# An antibody Fv against an Oikopleura autophagy-related protein

An arginine sits in a loop of the target, between a serine and a phenylalanine, with a long side chain able to pair with acids, donate hydrogen bonds and lie against aromatic rings. The target is an autophagy-related protein from Oikopleura dioica, and the binder is an antibody Fv. Every structure and outcome here comes from prediction, and none has been measured.

Target sequence: MSSTDELAKFNSLTKDERVMSSGRIRAKYPSKVPIVLHRSAGNTAVPELSRFRYLVPVDLRVSELITVIRRNIKDSEFDESKSLFLIINNSVMPSSSQTVAELDQLYKNEDGFLYMNYSGENTFGA

Starting binder: VH: QVQLQESGPGLVKPSQTLSLSCTVSGGSVSDEWDDWSWIRQYPGKGLEWIGYIYFLGFTRYNPSLKSRITISQHTSENQFSLKLNSVTVADTAVYYCARVVLIGLGGRTLDIWGQGTMVTVSS VL: QSVLTQPPSASGSPGQSVTISCTGTSSDIGGYDYVSWYQHHPGKAPKLIISEVSKRPSGVPDRFSGSKSGNTASLTVSGLQAEDEAEYYCSSTTNNFIIVFGGGTKLTVL

HC and LC mark the binder's heavy and light chains, each numbered sequentially rather than by an antibody scheme. The starting design is the first running best, and the prediction cannot place it reliably on the target.

## LC CDR3 and the HC loops

With LC N96D in place, predicted binding falls. The change turns a neutral amide in CDR3 into an acid of similar size. Neither version has a dependable pose, so no contact explains the drop.

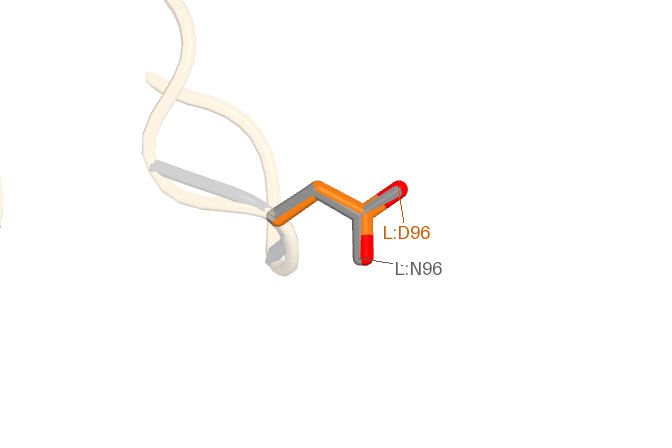
LC N96D, with the old binder laid onto the new pose and no target residue near enough to draw; close-ups show old side chains in gray, new ones in orange and target residues in blue. Dashes in these pictures mark polar contacts in a single prediction; the discussion ignores those that don't recur across predictions.

Once HC F55L and HC I103L are made, the binder is expected to grip the target more loosely than the running best does. CDR2 trades an aromatic ring for a smaller aliphatic group, while CDR3 shifts a side-chain branch. The pose stays uncertain, and the two effects cannot be separated.

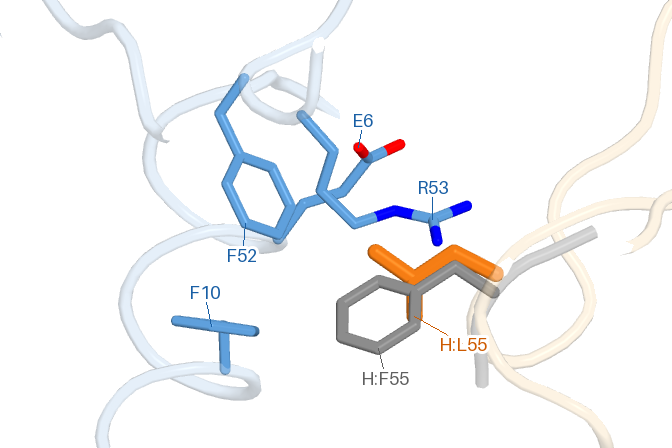
HC F55L with target Glu6, Phe10, Phe52 and Arg53.

The binder bearing HC W33F and HC T109V underperforms the running best in the prediction. CDR1 gets a smaller ring without the indole NH, and CDR3 swaps a hydroxyl for a methyl. Both changes remove a hydrogen-bond donor, but there is no settled interface in which to judge either.

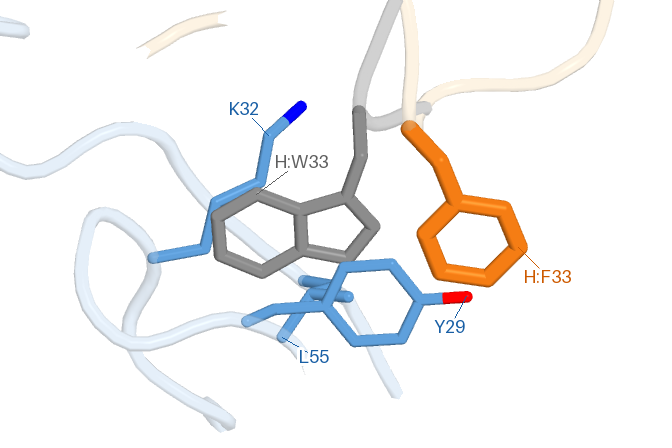
HC W33F with target Tyr29, Lys32 and Leu55, the old binder laid onto the new pose.

With HC F58R and HC L105M in place, computed binding drops. A positive charge replaces a ring in CDR2, and a flexible thioether replaces a branched side chain in CDR3. The binder still finds no reliable position, leaving the cause open.

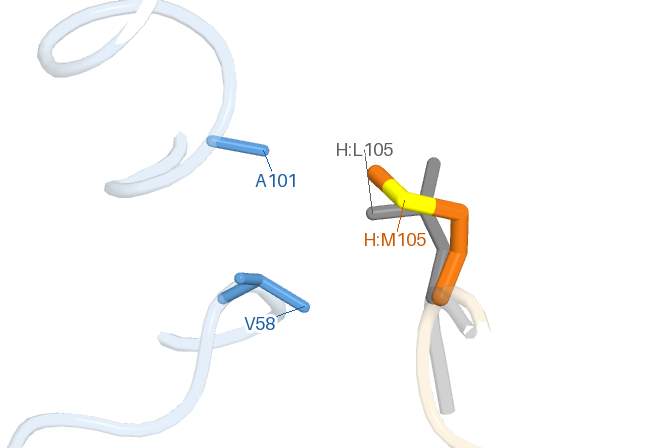
HC L105M with target Val58 and Ala101, the old binder laid onto the new pose.

Once HC F55V and HC F58Y are made, the modelled grip is looser than that of the running best. Both sit in CDR2, where one ring is removed and the other gains a hydroxyl. Both mutants lacking HC Phe55 fare worse, which may mean its ring is useful, though each carries a second change and neither has a trustworthy pose.

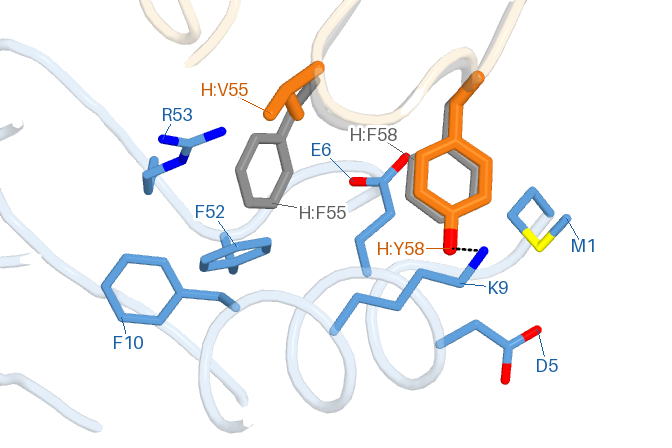
HC F58Y and F55V with target Met1, Asp5, Glu6, Lys9, Phe10, Phe52 and Arg53.

The binder bearing HC D31H is predicted to underperform the running best. An imidazole replaces a negative charge in CDR1, with no credible contacts before or after to say why that matters. The starting design remains the running best.

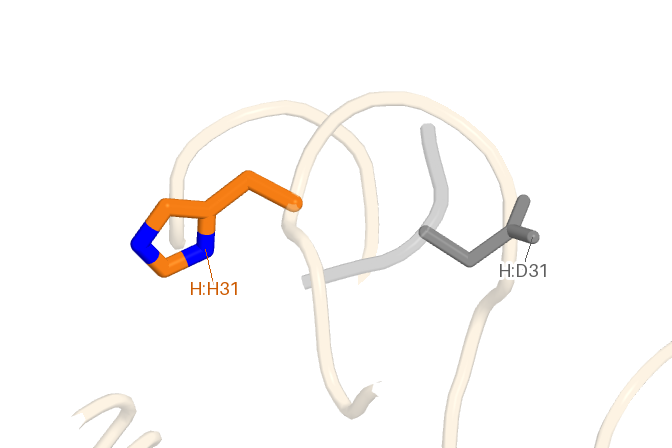
HC D31H, with the old binder laid onto the new pose and no target residue within drawing range.

## LC CDR1

With LC I29V and LC Y32F in place, predicted binding rises. A definite pose now emerges, in which LC Phe32 rests against target Arg71 and Asn72, while LC Val29 makes no lasting contact with the target. A ring without a hydroxyl may sit more easily along these long polar side chains, or the smaller valine may adjust the loop from within. Neither change is tested alone, so the credit belongs to the pair, and both are carried forward.

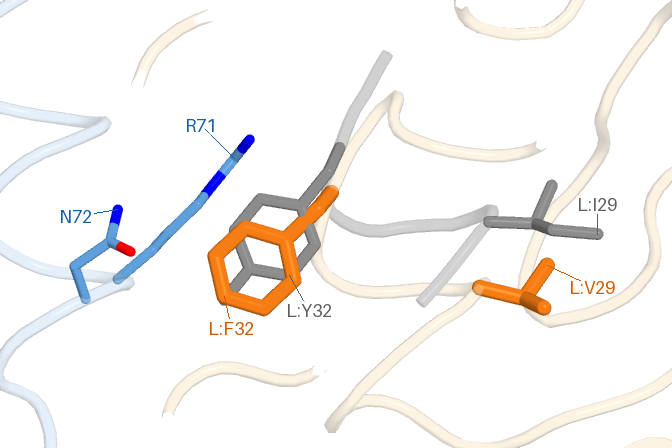
LC Y32F and I29V with target Arg71 and Asn72.

## Around target Arg51 and the neighbouring strand

Once HC D35E is made, the binder is expected to grip the target far more tightly than the running best does. Both the old aspartate and the new glutamate in CDR1 form a salt bridge with target Arg51. Elsewhere, HC Leu105 moves its packing from target Ile69 to Val56. The extra methylene plausibly lets the charges meet at a better angle and the loops settle differently, although the contacts alone do not explain so large a gain. This mutant becomes the running best.

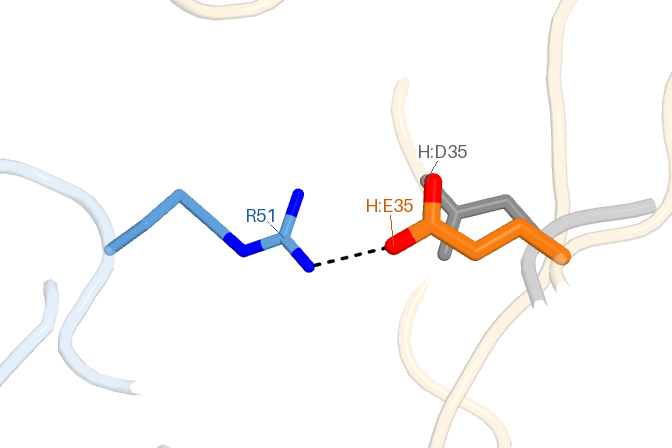
HC D35E with target Arg51.

The binder bearing HC L102E performs much like the running best in the prediction. In CDR3, leucine lies against target Leu55. Glutamate lies against both Tyr54 and Leu55, hydrogen bonds to the Leu55 backbone, and makes a backbone hydrogen bond with target Lys32.

Other contacts shift too. HC Glu32 gains a hydrogen bond to target Ser21 and exchanges its salt bridge with Arg24 for one with Arg53. HC Phe55 moves from target Leu13 to Phe52, and HC Leu105 leaves target Leu65. These losses and the cost of drawing a charge out of water may offset the new bonds. Leucine stays.

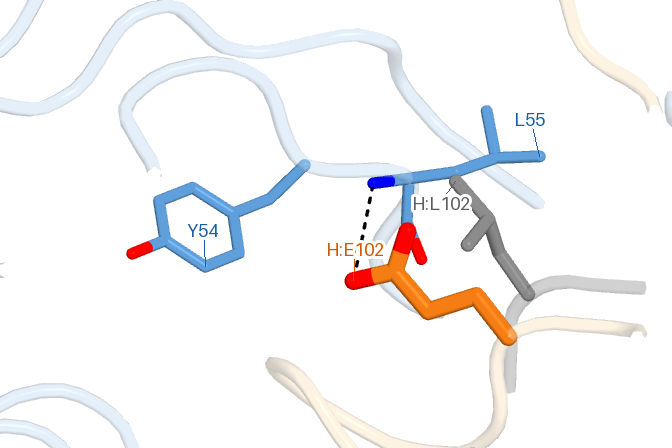
HC L102E with target Tyr54 and Leu55.

With LC F97L in place, computed binding falls sharply. The CDR3 phenylalanine packs against target Arg51, Tyr54 and Asn72, whereas with leucine the binder no longer has a reliable pose. A broad, flat ring probably bridges the loop, strand and helix that bear these residues in a way that leucine cannot. Phenylalanine is retained.

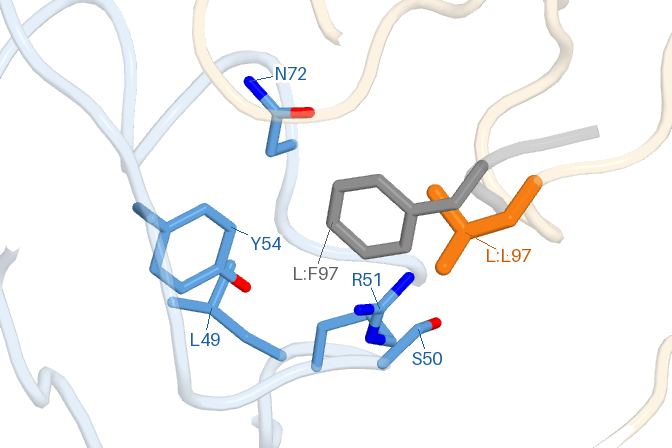
LC F97L with target Leu49, Ser50, Arg51, Tyr54 and Asn72.

Once HC Y52F is made, the modelled grip is far looser than that of the running best. The CDR2 tyrosine hydrogen bonds to target Arg51, and phenylalanine, lacking the hydroxyl, keeps no consistent contact. HC Arg60 also loses its packing on target Arg51 and its bond to the Ser50 backbone, and HC Leu102 leaves target Leu55.

New contacts from HC Glu32, Phe55 and Leu105, to target Ser21, Phe52 and Ile69 respectively, do not compensate. The hydroxyl seems to help hold the target arginine where the surrounding binder residues can use it, and tyrosine stays.

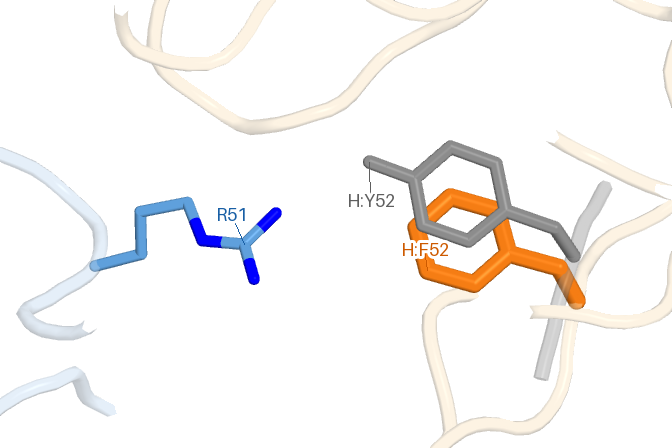
HC Y52F with target Arg51.

The binder bearing HC L102S is predicted to underperform the running best. Serine gives up the packing on target Leu55 and only grazes target Lys32. HC Glu32 gains the bond to target Ser21 but loses its bridge to Arg24, HC Leu105 leaves target Val56, and LC Phe97 leaves target Asn72. Since leucine and glutamate fare alike here, side-chain reach appears to count for more than hydrophobicity. The change is dropped.

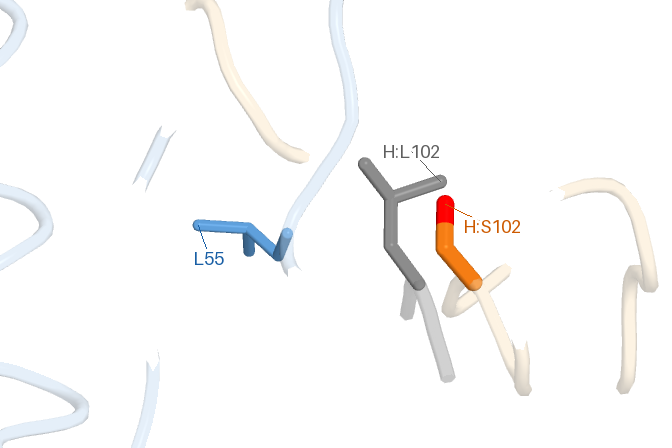
HC L102S with target Leu55.

With HC R108Q in place, predicted binding stays about level. The CDR3 arginine sits close to the like charge of target Arg51, which the neutral glutamine merely brushes. HC Tyr52 gains packing on target Arg51, and HC Glu32 gains a hydrogen bond to target Ser21 and a bridge to Arg53. Against that, HC Arg60 loses a hydrogen bond to target Ser50 and its packing on Arg51, and LC Phe97 leaves target Asn72. Any relief from repulsion seems small or cancelled out, and the running best is unchanged.

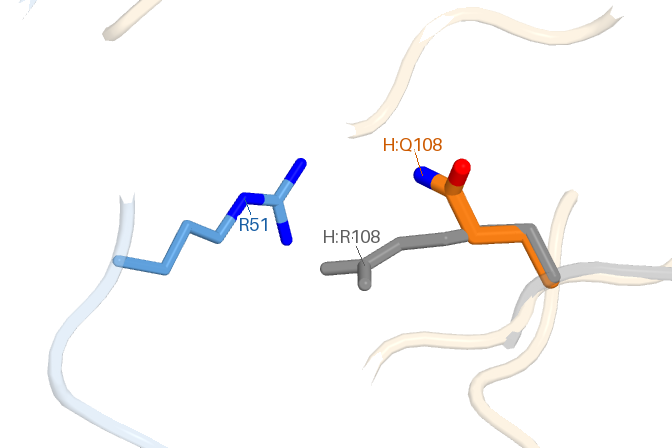
HC R108Q with target Arg51.

## Target Ser21, Arg24 and Arg53

Once HC E32D is made, the binder is expected to grip the target more tightly than the running best does. The CDR1 glutamate rests on target Ser21, forms a salt bridge with Arg24 and makes a backbone hydrogen bond with Arg53. Aspartate keeps both bonds, hydrogen bonds to Ser21 and adds a salt bridge with Arg53.

Glutamate gains similar contacts in the HC R108Q mutant without a net benefit. The advantage may therefore lie in a shorter, less flexible acid making them with no losses elsewhere. The change is kept.

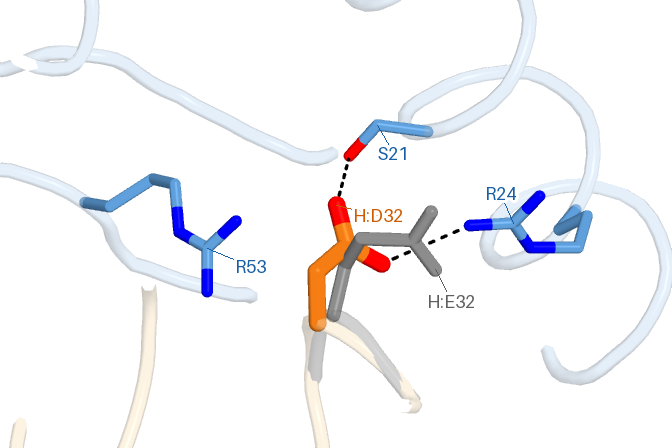
HC E32D with target Ser21, Arg24 and Arg53.

## The whole interface

The best design overall carries LC I29V, LC Y32F, HC D35E and HC E32D. It has a confidently modelled interface and is predicted to bind far better than the start.

Final binder: VH: QVQLQESGPGLVKPSQTLSLSCTVSGGSVSDDWDEWSWIRQYPGKGLEWIGYIYFLGFTRYNPSLKSRITISQHTSENQFSLKLNSVTVADTAVYYCARVVLIGLGGRTLDIWGQGTMVTVSS VL: QSVLTQPPSASGSPGQSVTISCTGTSSDVGGFDYVSWYQHHPGKAPKLIISEVSKRPSGVPDRFSGSKSGNTASLTVSGLQAEDEAEYYCSSTTNNFIIVFGGGTKLTVL

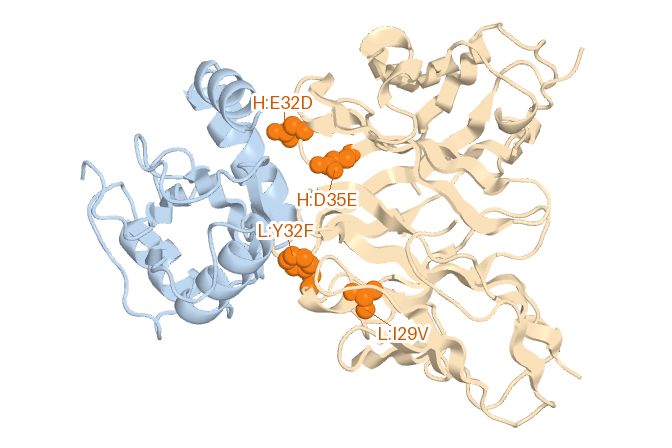
The final complex, with the target in pale blue, the binder in pale orange and side chains that differ from the start as orange spheres.

The predictions favor a binder built around target Arg51, with a glutamate at HC 35 for the salt bridge, a tyrosine at HC 52 for the hydrogen bond and an aromatic ring at LC 97 for packing. They prefer the shorter acid, aspartate, at HC 32, among target Ser21, Arg24 and Arg53. They also favor LC Phe32 against target Val68, Arg71 and Asn72, as tested together with LC Val29.

Other modelled contacts are not tested individually. HC Trp33 hydrogen bonds to target Ser21 and lies against Ile25, Pro34, Arg53 and Phe113. HC Phe55, Leu56 and Phe58 cover the patch around target Lys9 and Phe10, HC Tyr54 and Arg60 bond to target Glu6, and HC Leu105 rests on target Tyr54, Val56 and Val68.

The predictions argue most strongly against removing the HC Tyr52 hydroxyl or the LC Phe97 ring. They also disfavor shortening HC 102 to serine, although its leucine makes no clear contact in the final model. Extra polar bonds at HC 102 or a neutral glutamine at HC 108 bring no predicted gain, whereas matching the length of each acid to its target arginines does.